Side-chain swaps in a minibinder against an Opitutae DUF4174 protein

An aspartate on a short helix of the target sits among four binder side chains, two of them charged and two nonpolar. The target is a DUF4174 domain-containing protein from Opitutae, possibly one domain of a longer chain, and the binder has 77 residues in three helices. Every structure and every change in binding described here comes from computation on predicted interfaces, and none is measured.

Target sequence: MKRLFVGAMFGLSFQVVADTRVLLEDLRWGNRLLILDSRPDSERYVGRILELAPAEDVHERRLLVFLVQENGVVEFTASGRLRSSFLSEEGLLDKLGGSDVALVGLDGEVKSRYLASDFSWTDLFSRIDAMLMRQREIWRSARGR

Starting binder: NAEIARLIEEIRQLLRRLQEAAKDPASEDRVYELRQDFLAILRAKHDGEASDEQIAAMLRQLREGARALLRELERQQ

That aspartate is target D26, and its binder neighbors are R12 on helix 1 and R35, F38 and L39 on helix 2. One end of helix 2 faces target R136 and R140, and the other reaches target S84, S85 and F86. Each mutant is made from the best design so far and compared with it.

The first mutant carries R43I and D47L, both on helix 2, and predicted affinity decreases. Binder R43 forms a salt bridge with target E75 and rests against F86, despite the nearby positive charge of target R83. Isoleucine keeps only the F86 contact. L47 grazes target R83, where D47 has no steady partner. Elsewhere, binder H46 loses its hydrogen bond to target S84. The missing polar links may explain the drop.

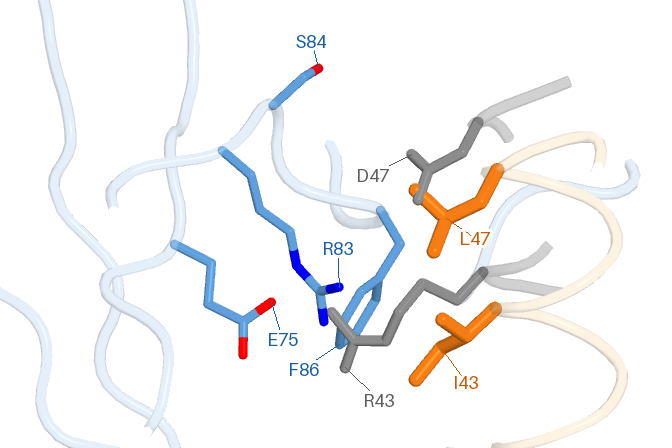
R43I and D47L near target E75, R83, S84 and F86, with old side chains in gray, new ones in orange and target residues in blue. Only one of the repeated predictions is pictured each time, with dashes for its possible hydrogen bonds; only those that persist from model to model count as bonds in the text.

L39P with R43S is strongly disfavored by the calculation. Binder L39 ordinarily lies against target D26 and L27, but this mutant cannot be placed reliably on the target. Proline lacks the backbone NH that a helix needs and probably distorts helix 2, while serine cannot replace the salt bridge to target E75.

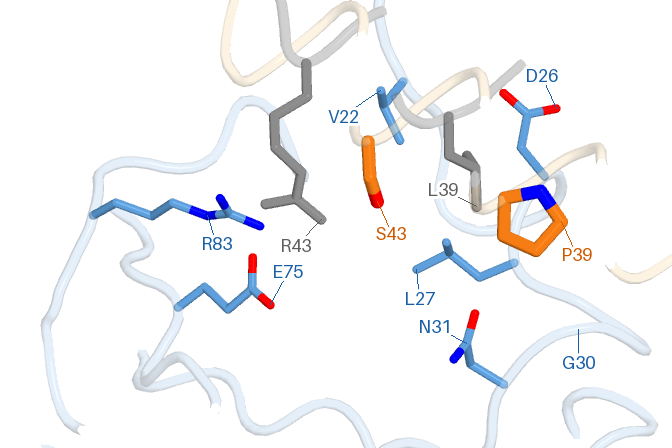
L39P and R43S with target D26, L27, E75 and R83.

With F38Y and E49S, computed binding goes up. The ring at binder position 38 still rests on target D26, and its new hydroxyl donates a hydrogen bond to that residue. Binder L39 and L42 also gain contact with target F86, and binder D29 pairs with target R62. Loop position 49 has no steady partner in either form, so the tyrosine is the likelier cause, though it is not tested alone. Both swaps are carried forward.

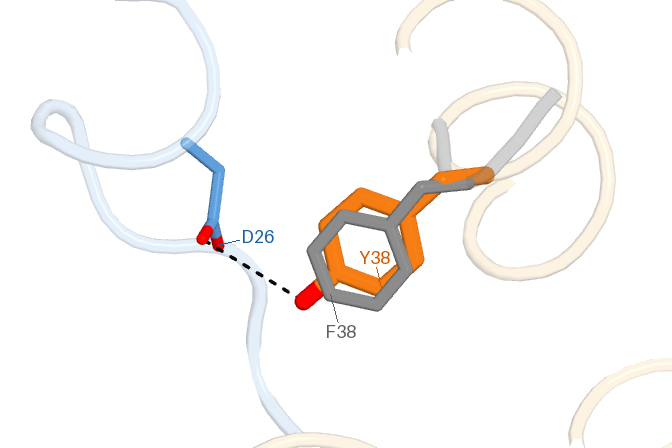
F38Y beside target D26.

Combining I8E and E28Q makes the modelled interaction much weaker. Binder I8 sits against target T20, which glutamate only brushes, and neutral Q28 gives up salt bridges to target R136 and R140. Binder R12 also loses its hold on target R21, L23 and D26. The interface changes along both helices, so neither swap can be singled out.

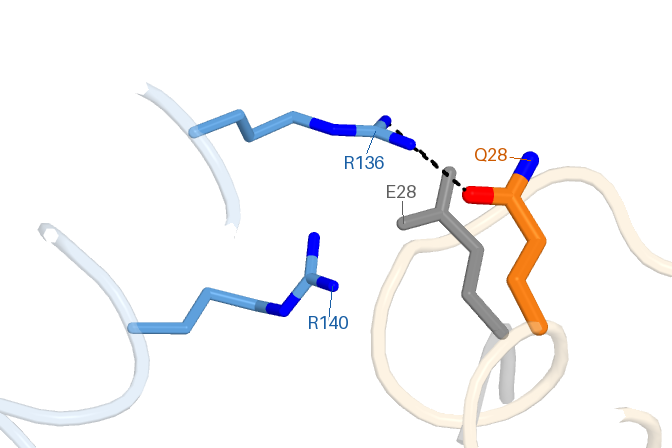
E28Q with target R136 and R140.

For R43Y alone, predicted affinity decreases sharply. Tyrosine stays against target R83 but loses both the E75 salt bridge and the F86 contact, and binder L39 also leaves F86. Arginine seems to suit this spot because its charged tip serves the glutamate while its long stem can lie on the ring. Any relief of repulsion from target R83 apparently fails to compensate.

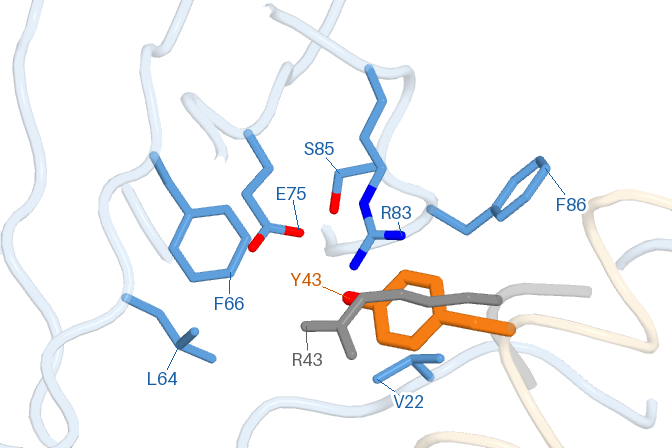
R43Y among target L64, E75, R83 and F86.

The helix 3 pair D52P and E64D is computed to be favorable. Neither position has a steady target contact before or after. Binder K45 gains a hydrogen bond to target T20, while binder D29 loses its bridge to target R62. Proline near the start of a helix can steady the backbone, but the contacts do not clearly explain this result. The mutant becomes the best design so far.

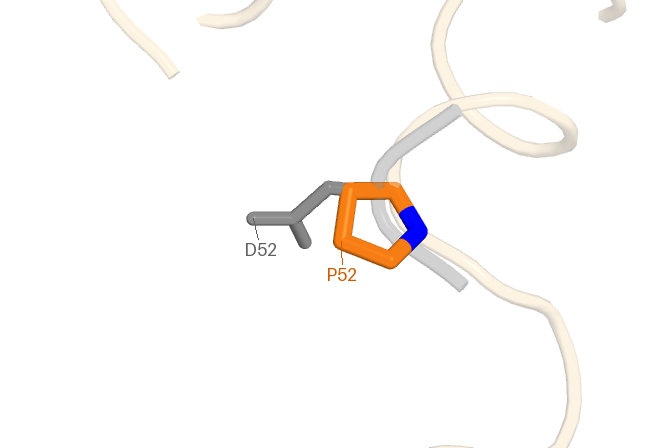
D52P, with no target residue close enough to draw.

I4A and R16H together send computed binding down steeply. Alanine no longer reaches target T20 as I4 does, and histidine, shorter than arginine and mostly neutral, drops the salt bridge to target E25. Helix 1 thus loses a nonpolar contact and a charged one, and either could matter.

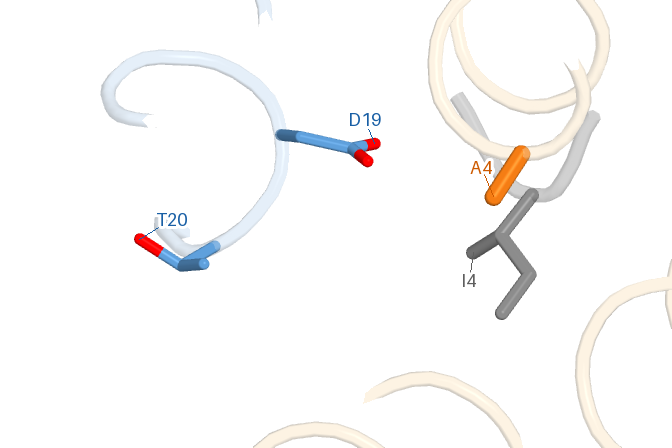
I4A beside target D19 and T20.

Swapping in L42R and H46R is computed to be highly unfavorable. In the best design so far, L42 nestles against target V22, D26 and F86, while H46 lies along S84 to F86 and hydrogen bonds to S84 and the S85 backbone. The mutant has no trustworthy bound structure. Two long, positive side chains may be hard to fit on this partly nonpolar patch.

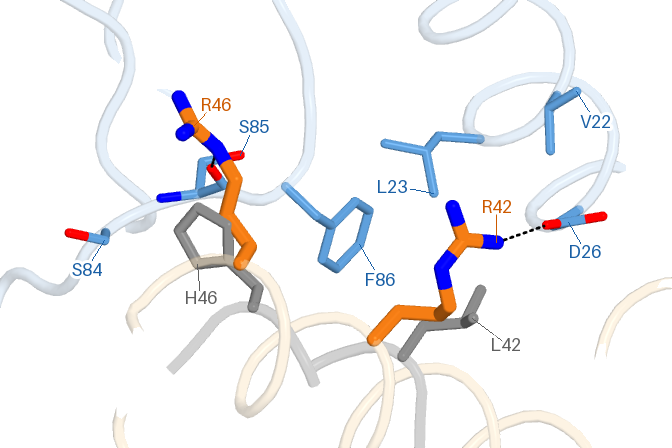
L42R and H46R with target V22, D26, S84, S85 and F86.

With Y38F and L42M, the modelled interaction gets weaker. Phenylalanine still touches target D26 but cannot hydrogen bond to it. Methionine keeps target V22 and picks up R21, while leaving D26 and F86. The result fits a useful role for the Y38 hydroxyl, although the altered fit at position 42 could equally be responsible.

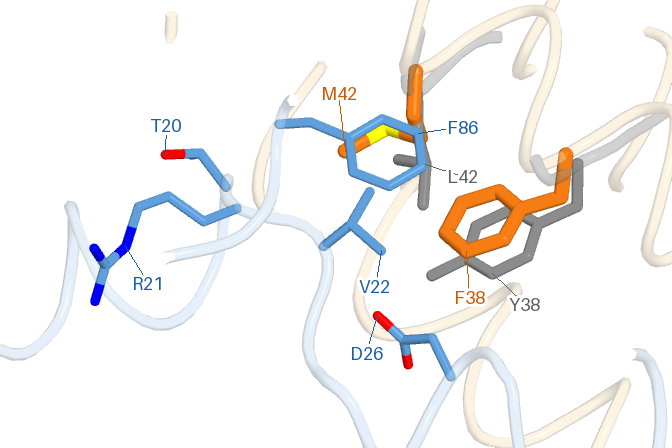
Y38F and L42M near target R21, V22, D26 and F86.

A66M leaves predicted affinity about the same. Neither side chain at this helix 3 position makes steady contact with the target, and a new hydrogen bond from binder R35 to the backbone of target D26 brings no evident benefit. The swap is not kept.

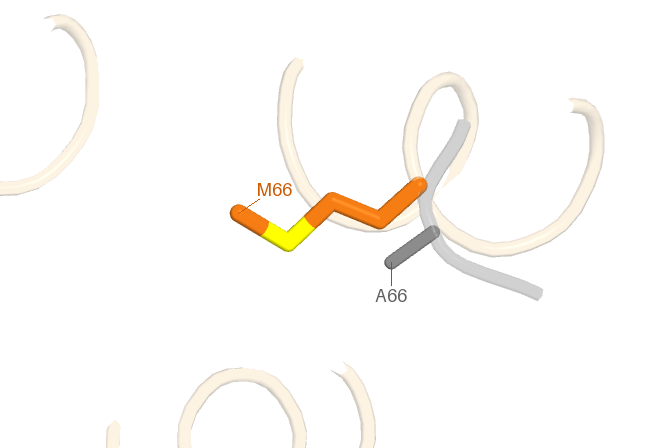
A66M, with no target residue within drawing range.

The calculation strongly disfavors E28Y with Y32E. Before the swaps, binder E28 pairs with target R136 and R140, and Y32 lies over target G30 and R62. Afterward, the binder's placement is too uncertain to read. The mutant has the same composition, which suggests that it matters where along helix 2 the acid and the ring sit.

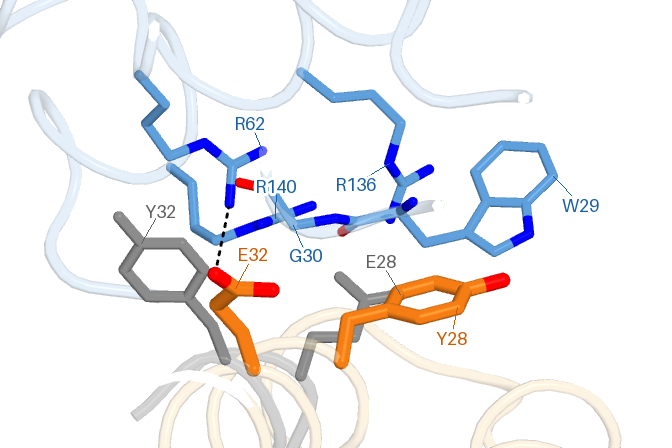
E28Y and Y32E with target G30, R62, R136 and R140.

For Q19I with D29S, computed binding goes far down. Binder Q19 leans on target W29, and D29 makes only glancing contact with target R140 in the best design so far. No dependable complex emerges, so there are no new contacts to explain the loss. A branched side chain may fit the tryptophan poorly, or the negative charge may help even at a distance.

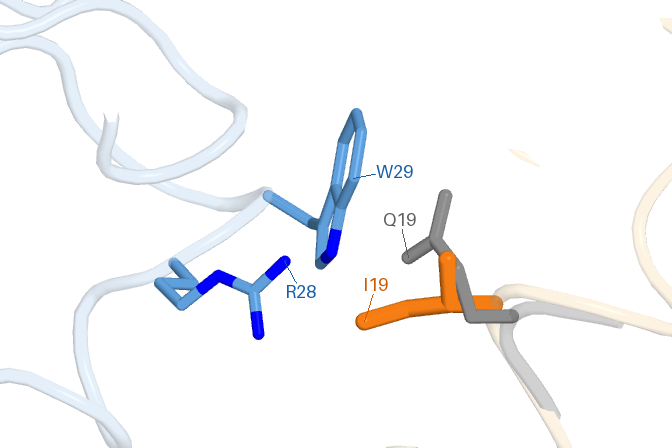
Q19I next to target R28 and W29.

Q19W and E28Y bring a large decrease in predicted affinity. The binding arrangement is again unresolved. Tryptophan could in principle stack on target W29, but it needs much more room than glutamine, and tyrosine cannot reproduce the salt bridges of binder E28 to target R136 and R140.

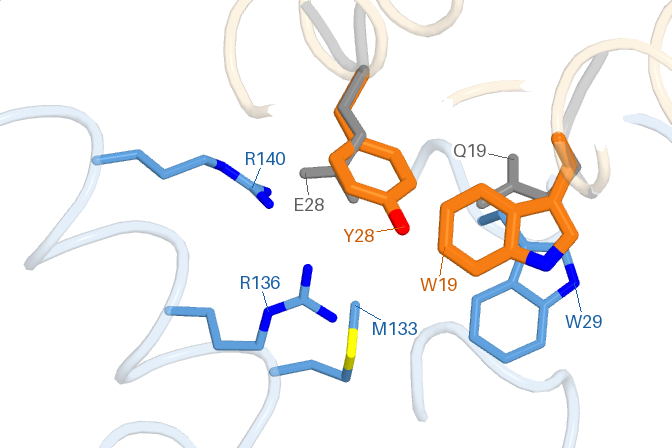
Q19W and E28Y laid onto the earlier design's pose, with target W29, M133, R136 and R140.

When Q19Y is paired with H46N, the modelled interaction gets far weaker. The model cannot settle on a bound position. Asparagine can form hydrogen bonds but lacks the ring that H46 lays along target S84 to F86, and tyrosine adds bulk beside target W29. Each of these Q19 swaps comes with a second change, so their own cost is unknown.

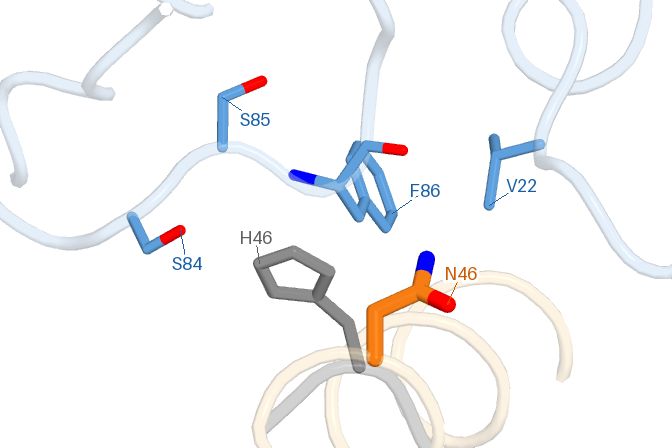
H46N laid onto the earlier design's pose, with target V22, S84, S85 and F86.

N1S, at the binder's amino terminus, is favored by the calculation. Asparagine and serine both just skim target A18 and T20, so the contacts offer no explanation. The swap joins the best design so far.

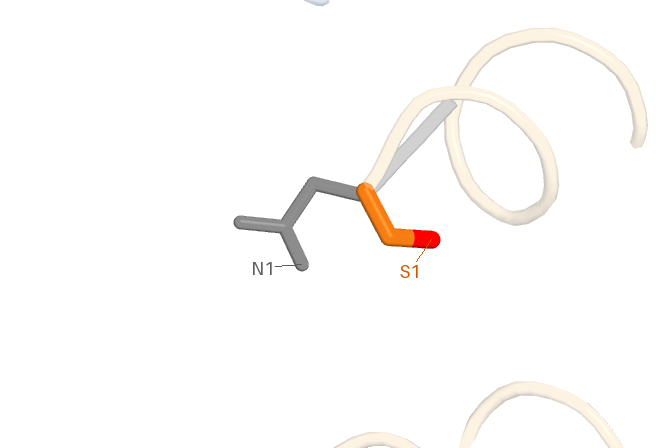
N1S, with no target residue near enough to be shown.

With H46Q, predicted affinity decreases greatly. Glutamine retains contact with target F86 but loses S84 and S85, including both hydrogen bonds. On helix 1, binder I4, A5 and R16 also part from target T20, A18 and E25. As this is a single swap, it suggests that the rigid histidine ring positions its polar atoms in a way a flexible amide does not, and helps seat the whole binder.

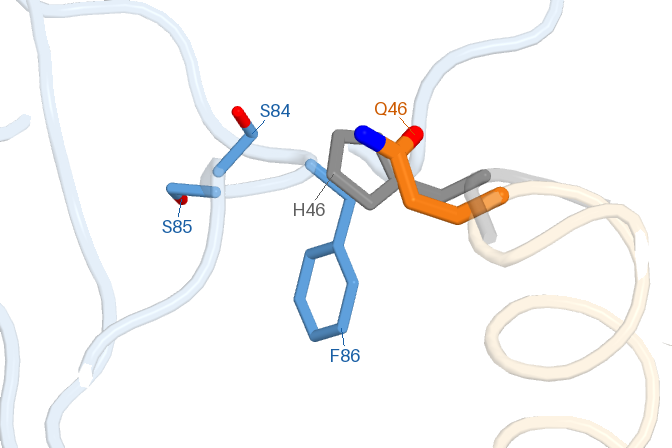
H46Q against target S84, S85 and F86.

R43F together with K45L is computed to be very unfavorable. Phenylalanine touches target F86 without the E75 salt bridge, and leucine touches target T20 without lysine's hydrogen bond. Binder L39 and L42 lose F86 as well. As with the other R43 swaps, nonpolar contact appears to be a poor substitute for the polar pairing.

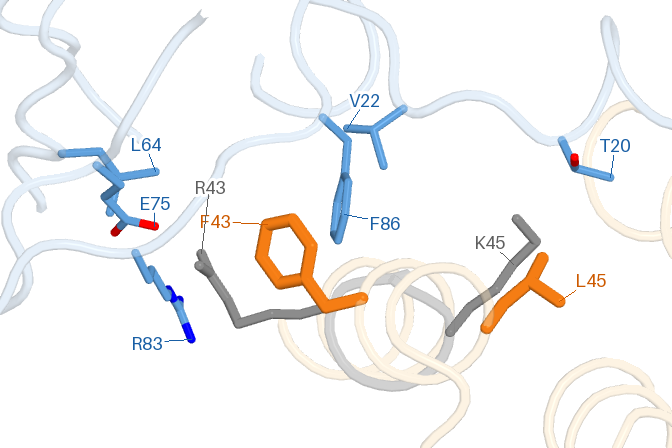
R43F and K45L with target T20, E75, R83 and F86.

A2M with R12E makes computed binding go down sharply. Binder A2 hardly meets target A18, whereas R12 bridges to target D26, lies on L23 and hydrogen bonds to the R21 backbone. The mutant yields no reliable complex. Placing a negative charge beside D26 is the more plausible cause, though the swaps are not separated.

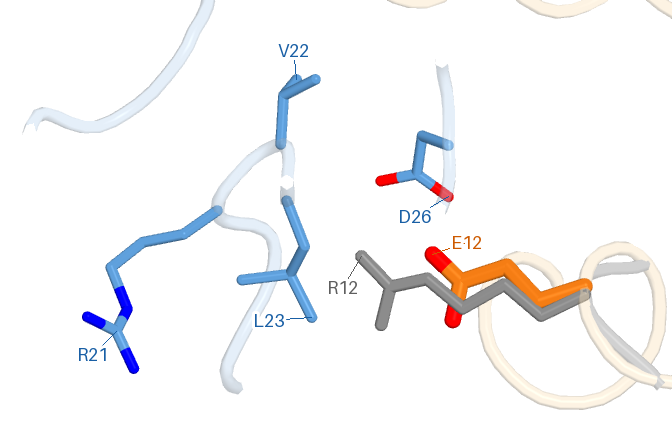
R12E laid onto the earlier design's pose, with target R21, V22, L23 and D26.

The best design overall carries N1S, F38Y, E49S, D52P and E64D. Its predicted affinity is far higher than that of the starting binder, and its interface is modelled with confidence.

Final binder: SAEIARLIEEIRQLLRRLQEAAKDPASEDRVYELRQDYLAILRAKHDGSASPEQIAAMLRQLRDGARALLRELERQQ

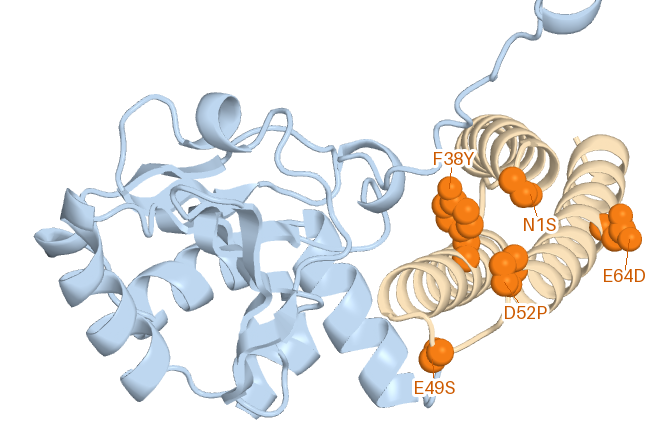
The whole final complex, with the target in pale blue, the binder in pale orange and side chains that differ from the start as orange spheres.

The predictions favor a binder that combines close nonpolar contact with well-placed polar groups, mostly on helix 2. Single swaps give the clearest support to histidine at 46, for target S84 to F86, and arginine at 43, for target E75 and F86. Paired swaps suggest surrounding target D26 with arginine at 12, tyrosine at 38 and leucines at 39 and 42. They also point to an acid at 28 for target R136 and R140, tyrosine at 32 for G30 and R62, arginine at 16 for E25, and glutamine at 19 for W29. Target T20 appears well served by isoleucines at 4 and 8 and lysine at 45.

The calculation disfavors mutants that remove or reverse the paired charges, trade hydrogen bonds for nonpolar bulk, put charge at nonpolar positions 8 or 42, or place proline within helix 2. Positions with little or no target contact offer more freedom, and some changes there improve predicted binding for reasons the contacts leave open.